# Antibody substitutions against the terminase small subunit

The binder covers a mostly helical surface of the terminase small subunit, where hydrophobic side chains lie among charged and polar ones beside a short loop.

Target sequence: MAAMSDAKLDRLAELRRLHERISAAVFDDETPPRDLASLSRRLMEISKEIEAIELQRAEQGVGQADVPADEPFDGSDL

Starting antibody Fv: VH: QVQLVQSGAEVKKPGASVKVSCKAFGYTFTAHLMHWVRQAPGQGLEWVGWIDLDFNIINYAQKFQGRVTMTRDTSISTAYMELSRLRSDDTAVYYCARDDADSFVSAIWGQGTMVTVSS VL: DIQMTQSPSSVSASVGDRVTIACRASESISDYFNWYQQRPGKAPQLLIYAASNLYSGVPSRFSGSGSGTDFTLTINSLQPEDFATYYCQQEYSHPVTFGGGTKLEIK

Co-folded model of the target and the binder:
Amino acid sequence: MAAMSDAKLDRLAELRRLHERISAAVFDDETPPRDLASLSRRLMEISKEIEAIELQRAEQGVGQADVPADEPFDGSDL
Amino acid sequence: QVQLVQSGAEVKKPGASVKVSCKAFGYTFTAHLMHWVRQAPGQGLEWVGWIDLDFNIINYAQKFQGRVTMTRDTSISTAYMELSRLRSDDTAVYYCARDDADSFVSAIWGQGTMVTVSS
Amino acid sequence: DIQMTQSPSSVSASVGDRVTIACRASESISDYFNWYQQRPGKAPQLLIYAASNLYSGVPSRFSGSGSGTDFTLTINSLQPEDFATYYCQQEYSHPVTFGGGTKLEIK
């Protein structure tokens, strides 16, 4: 669990850097119009992955906050 | 089936505004750019601009800057182009066009909306 | 703005002929160049993208060539359904611009 959280945090940082660079390209008038469709598609995919990681972290209570016992389970409780 | 369906023909007086709609079917609306292109009667094609439908990033041809507004409503998969302060040389068929997933070039076109500006 | 100059403005040809249409960009655009076909009363249809790539579903009698400033569309063995206007387009820089069109009339 901790190793997965660290790997996702590293990926989140990488995705945010990539998002910033692609966003800058999409807003740049010097970027060829032909390239914009593919850049916008990649930006959407990156944004979706960022959102998914952030949602998962919020649901797991990053930092193991003092919360009710109904924490997510791994399916072994079924 | 992938298609773009545009609003019907409009007749306007000089100085008015027009808002053309383009409703998308058969694909994820926000996964593609939307271009707007016009064609005056008997004339060639003229690019108006594009909108990124997910992030609302927009580029207008400078010729239309200040008179054109591109918007979208993602809840109904519909893009809009509004052109204000109309004049007779804005008489044209207005097309919406979507990029193709393989080529990334505009390949899916709406049927066109005739906008006539006359006194 | 990049001007796209098509020639000829119109051409009259017979079924079975080979037709070549030229388009010249006012500055180098690499292969950021497309060809469209427009039949009367219809929206444009993509034929060729990136100067030489045939779009899916387009008959193999269509071909494109060129890079930089000089581009050609060739139609081998002209068919009755090829009666249309053809537009070139650049996507190298804003604003996106089209050529003035070439009207192909069948004799």

Binder residues are marked HC (heavy chain) or LC (light chain), and unmarked residues belong to the target. Numbering runs sequentially along each chain. All structures and binding outcomes here are computed predictions, and none comes from an experiment.

## LC Tyr32Glu

What happens when LC Tyr32Glu puts an acid in CDR-L1?

Predicted affinity is far lower. The tyrosine rests against Pro32 and Arg34 and hydrogen-bonds to Asp35, whereas the variant cannot be placed reliably on the target. Repulsion between glutamate and Asp35 is a plausible cause.

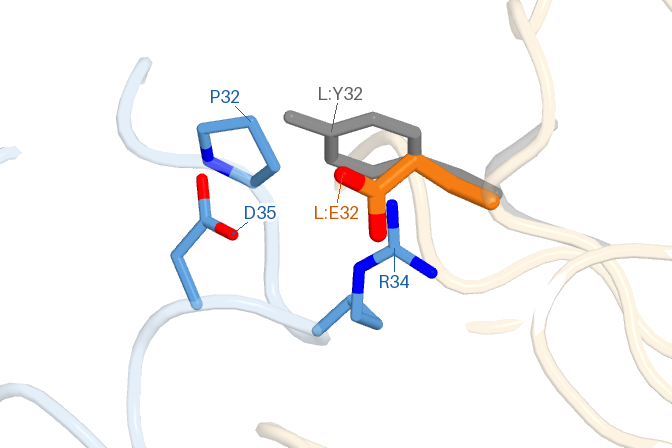
LC Tyr32Glu is overlaid on the earlier pose, with the old side chain gray, the new one orange, and target Pro32, Arg34 and Asp35 blue. Only one of the repeated predictions is pictured each time, with dashes for its possible hydrogen bonds; a bond that most other predictions lack is treated as absent in the text.

## HC His32Tyr/Ala101Trp

How does the starting design respond to HC His32Tyr/Ala101Trp, in CDR-H1 and CDR-H3?

It becomes far less likely to bind, by the model. Both original residues only graze Arg41, and the variant has no dependable pose. Larger rings may crowd this spot, though neither substitution can be blamed individually.

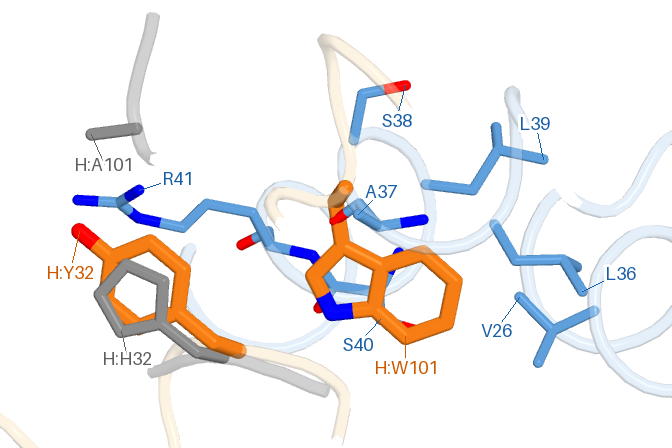
HC His32Tyr/Ala101Trp is overlaid on the earlier pose near Ala37, Ser40 and Arg41.

## HC Asp52Arg

What does reversing a CDR-H2 charge with HC Asp52Arg do?

It is predicted to be harmless, without benefit. Arginine keeps the hydrogen bond to Ser40 and packs against Val26 and Ser40. Losses nearby may offset this: HC Phe55 leaves Met44, HC Ile57 leaves Val26, and HC Asn59 loses its hydrogen bond to Asp29.

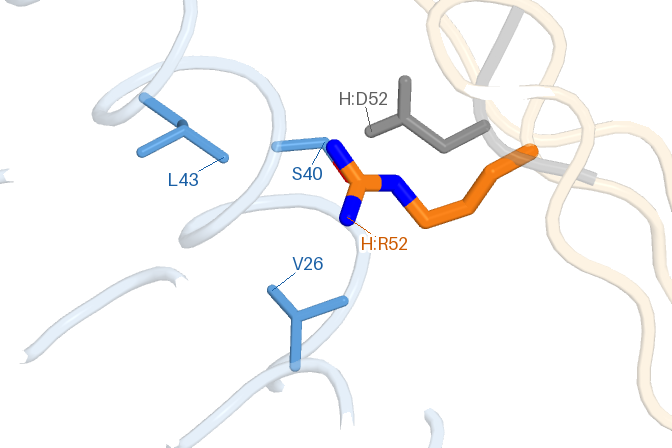
HC Asp52Arg is shown with Val26, Ser40 and Leu43.

## HC Asp52Asn

And if HC Asp52Asn simply removes the charge?

The variant scores level with the start. Asparagine only brushes Ser40, suggesting that the aspartate's hydrogen bond is dispensable. The start remains the best design so far.

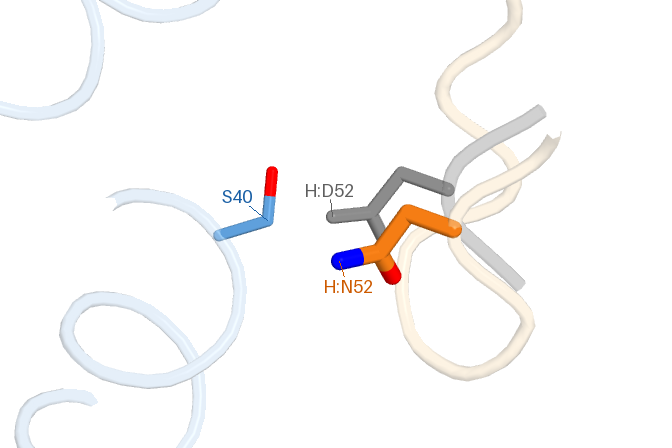
HC Asp52Asn appears beside Ser40.

## HC Phe104Asn

How does HC Phe104Asn, trading a CDR-H3 ring for a small amide, fare?

It is predicted to improve binding and is carried forward. Phenylalanine lies against Ala37 and Ser38, while asparagine hydrogen-bonds to Arg41. A polar partner probably suits this charged stretch of helix better.

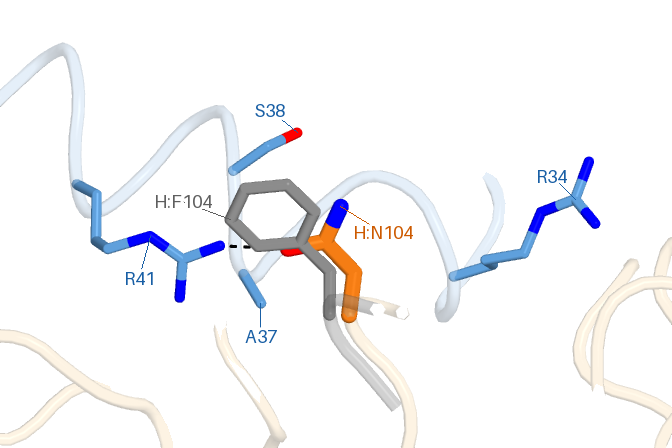
HC Phe104Asn is shown among Arg34, Ala37, Ser38 and Arg41.

## LC Tyr32Glu/Val96Asn

What follows when this design receives LC Tyr32Glu/Val96Asn?

The pair is predicted to be very harmful. Beforehand, the tyrosine contacts Pro32 and Arg34, and the CDR-L3 valine contacts Pro33. Afterward, no trustworthy pose emerges. The glutamate could suffice, given the first step, so the asparagine's effect is unknown.

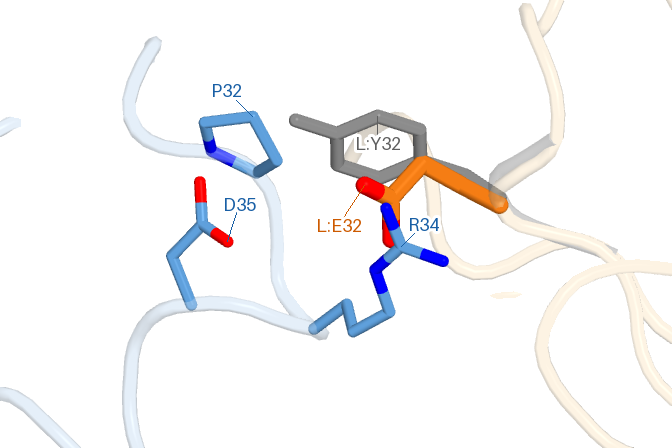
LC Tyr32Glu is superimposed on the earlier pose beside Pro32, Arg34 and Asp35.

## HC Thr30Gly/Asp54Tyr

What comes of HC Thr30Gly/Asp54Tyr, in CDR-H1 and CDR-H2?

The pair scores far above the best design so far, and both substitutions are kept. The old residues scarcely reach Met44. Neither does glycine do more than graze it, but tyrosine packs against it. HC Ala31 also gains contact with Ser40 and Arg41, and HC Phe55 with Ser40. An aromatic ring plausibly suits methionine better than a carboxylate does, although this step does not separate the two changes.

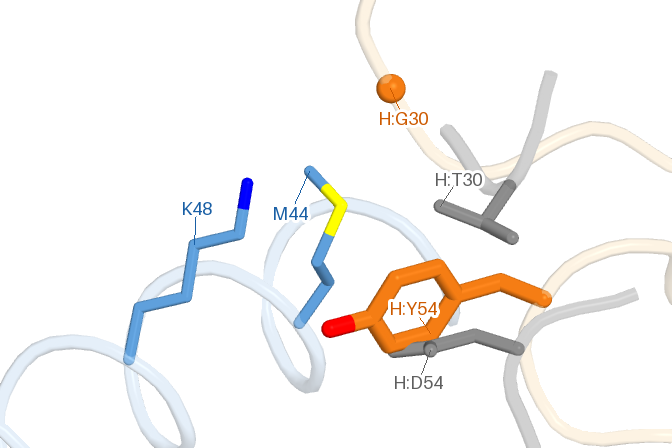
HC Thr30Gly/Asp54Tyr is shown with Met44 and Lys48.

## HC Asp52Phe

How does a ring introduced by HC Asp52Phe affect the design?

It is predicted to impair binding. Packing replaces the hydrogen bond to Ser40, and the pose shifts. Contacts form with Pro33 and Arg34, but HC Phe55 loses Ser40 and Met44. The rigid ring may be displacing its neighbors.

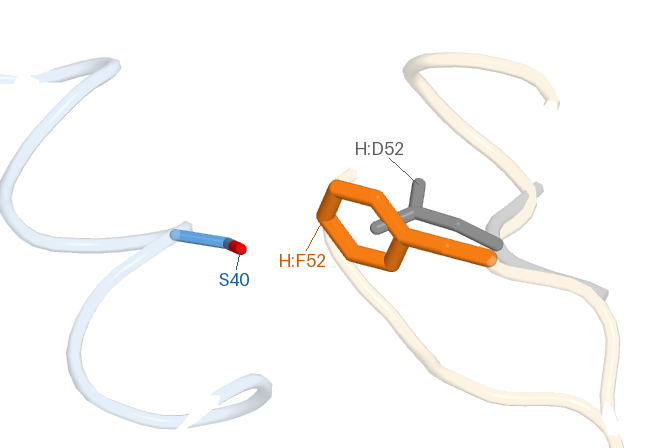
HC Asp52Phe appears beside Ser40, with the old binder overlaid on the new pose.

## LC Glu91Asp

Does shortening a CDR-L3 acid through LC Glu91Asp matter?

Predicted affinity hardly moves, and glutamate stays. Aspartate still leans on Arg34 but loses the backbone-to-backbone hydrogen bond with it, which apparently contributes little.

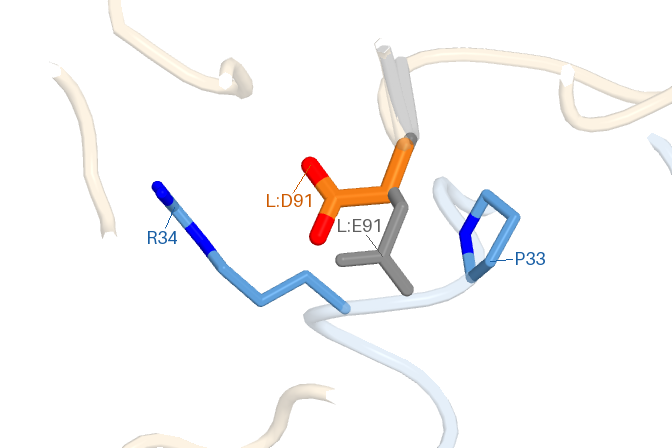
LC Glu91Asp is shown with Pro33 and Arg34, with the old binder overlaid on the new pose.

## HC Asp52Glu

What about lengthening an acid with HC Asp52Glu?

Predicted affinity is higher, making this the best design so far. Glutamate packs against Ser40 instead of hydrogen-bonding to it. HC His32 gains a hydrogen bond to Arg41, and HC Leu33 and HC His35 reach Pro33, while HC Asn59 releases Asp29 and LC Glu91 releases Arg34. The benefit may come from this broader resettling, which a flexible acid could allow.

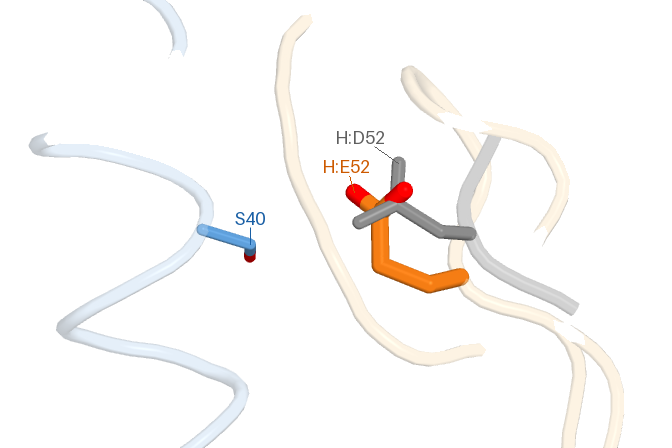
HC Asp52Glu is drawn next to Ser40.

## LC Glu91Asp alongside HC Glu52

How does LC Glu91Asp behave in this new setting?

It is again predicted to be harmless and is not adopted. Either acid now rests on Pro33, so length seems unimportant.

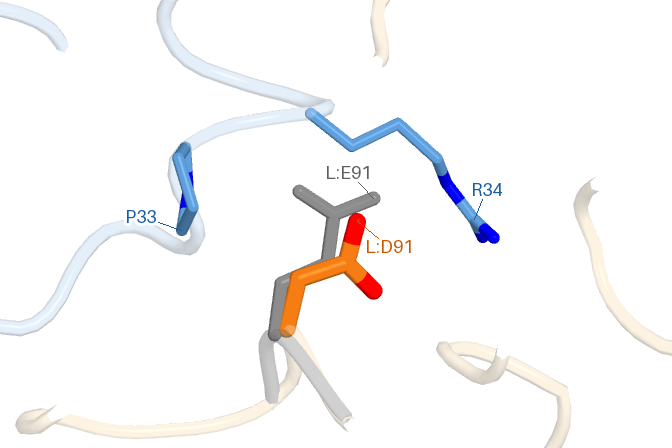
LC Glu91Asp appears with Pro33 and Arg34.

## HC Tyr54Leu/Asn104Gly

Where does HC Tyr54Leu/Asn104Gly rank?

It scores below the best design so far. Leucine still meets Met44, but HC Ala31 and HC Phe55 no longer do. The asparagine by now contacts Arg34, Ala37 and Ser38 and hydrogen-bonds to Arg41, whereas glycine merely skims Arg34. Either set of losses could be responsible.

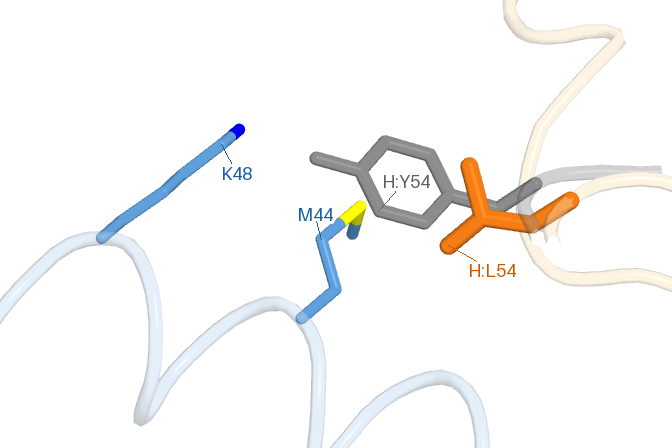
HC Tyr54Leu is shown with Met44 and Lys48.

## HC Asn104Pro

What is the effect of HC Asn104Pro alone?

The model makes this variant less likely to bind. Proline retains contact with Arg34 but gives up Ala37, Ser38 and the hydrogen bond to Arg41. HC Leu33 and HC Asp99 also lose Ala37. With the phenylalanine comparison, this suggests that the amide is useful here.

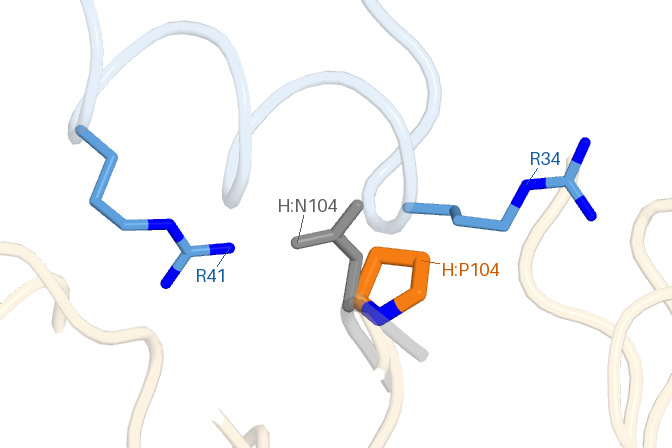
HC Asn104Pro appears near Arg34 and Arg41, with the old binder overlaid on the new pose.

## LC Glu91Gln

Does neutralizing a charge with LC Glu91Gln make a difference?

The variant scores about the same and is set aside. Glutamine contacts Pro33 as glutamate does, so the charge appears unnecessary. LC His94 gains a hydrogen bond to the Asp29 backbone and contact with Pro33, without evident benefit.

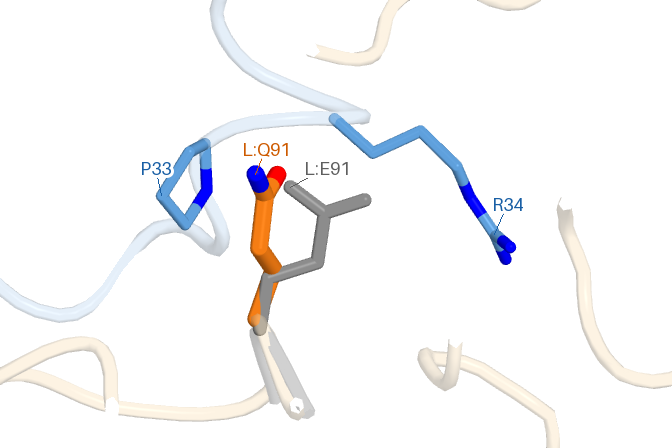
LC Glu91Gln is drawn with Pro33 and Arg34.

## HC Ile57Leu/LC Glu91Asp

What do HC Ile57Leu/LC Glu91Asp do together?

They leave predicted affinity essentially unchanged, and neither is kept. In CDR-H2, leucine covers Val26 and Phe27 as isoleucine does, consistent with their similar hydrophobicity. Aspartate preserves the Pro33 contact.

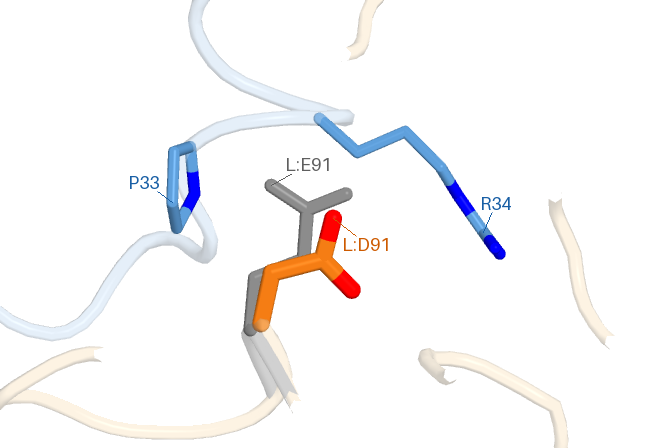
LC Glu91Asp is shown near Pro33 and Arg34, with the old binder superimposed on the new pose.

## LC Tyr32Asn

How does LC Tyr32Asn compare with the best design so far?

It scores about level, so tyrosine stays. Asparagine keeps the Arg34 contact but loses Pro32 and Asp35, including the hydrogen bond. The ring thus seems dispensable, pointing to charge as glutamate's problem here, although the heavy chain has since changed.

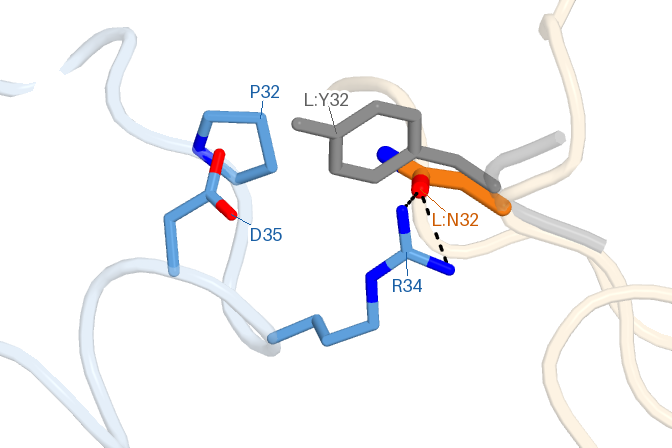
LC Tyr32Asn appears with Pro32, Arg34 and Asp35.

## LC Tyr92Phe

What happens when LC Tyr92Phe removes a CDR-L3 hydroxyl?

The substitution is predicted to be neutral and is not retained. Both rings make only glancing contact with Pro32, so the hydroxyl probably has little role.

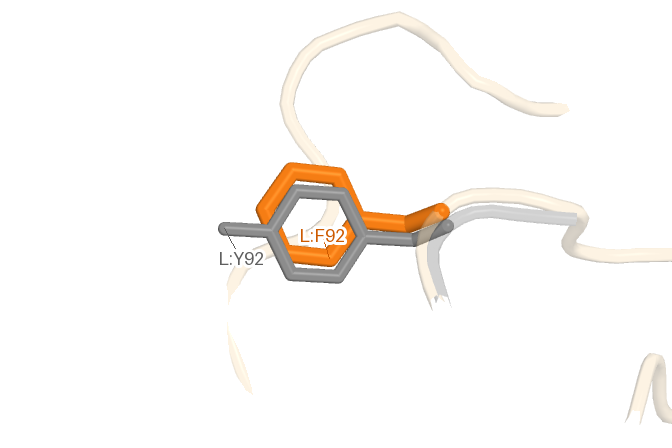
LC Tyr92Phe is shown with no target residue close enough to draw.

## HC Ala101Asp

What does an extra CDR-H3 acid from HC Ala101Asp bring?

Predicted affinity is about the same, and alanine remains. Alanine hardly reaches Arg41, while aspartate packs against it and forms a salt bridge. The cost of stripping water from the charges may cancel their attraction.

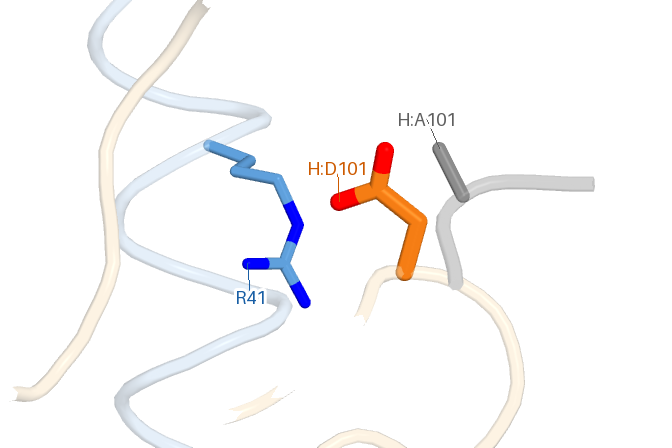
HC Ala101Asp is drawn beside Arg41.

## HC Thr30Gly/Asp52Glu/Asp54Tyr/Phe104Asn

The best design overall carries these four substitutions and an unchanged light chain. It scores far above the start, with a confidently predicted interface.

Final sequence: VH: QVQLVQSGAEVKKPGASVKVSCKAFGYTFGAHLMHWVRQAPGQGLEWVGWIELYFNIINYAQKFQGRVTMTRDTSISTAYMELSRLRSDDTAVYYCARDDADSNVSAIWGQGTMVTVSS VL: DIQMTQSPSSVSASVGDRVTIACRASESISDYFNWYQQRPGKAPQLLIYAASNLYSGVPSRFSGSGSGTDFTLTINSLQPEDFATYYCQQEYSHPVTFGGGTKLEIK

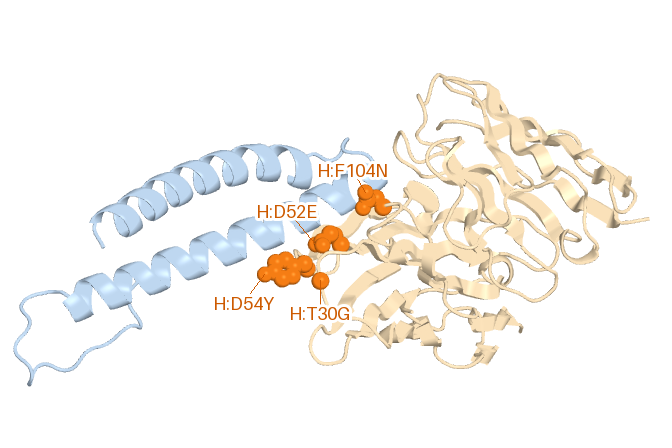
The whole final complex shows the target in pale blue, the binder in pale orange, and side chains that differ from the start as orange spheres.

## What this target wants from a binder

The predictions favor hydrophobic cover for the target's nonpolar residues: HC Tyr54 and HC Phe55 around Met44, HC Leu33 and HC Trp50 on Leu36, and isoleucine or leucine at HC position 57 against Val26 and Phe27. The gain with HC Tyr54 is seen only together with HC Gly30.

The polar center favors polar partners. HC Asn104 hydrogen-bonds to Arg41, joined by HC His32 and a salt bridge from HC Asp99, while another acid at HC position 101 adds nothing evident. Opposite Ser40, glutamate is the preferred residue among those tried at HC position 52.

Near the loop, LC Asp31 pairs with Arg34, and LC position 32 accepts neutral tyrosine or asparagine. LC positions 91 and 92 tolerate conservative changes.

The predictions argue against glutamate at LC position 32 beside Asp35, phenylalanine at HC position 52, and proline or phenylalanine at HC position 104. HC His32Tyr/Ala101Trp and HC Tyr54Leu/Asn104Gly are disfavored as pairs.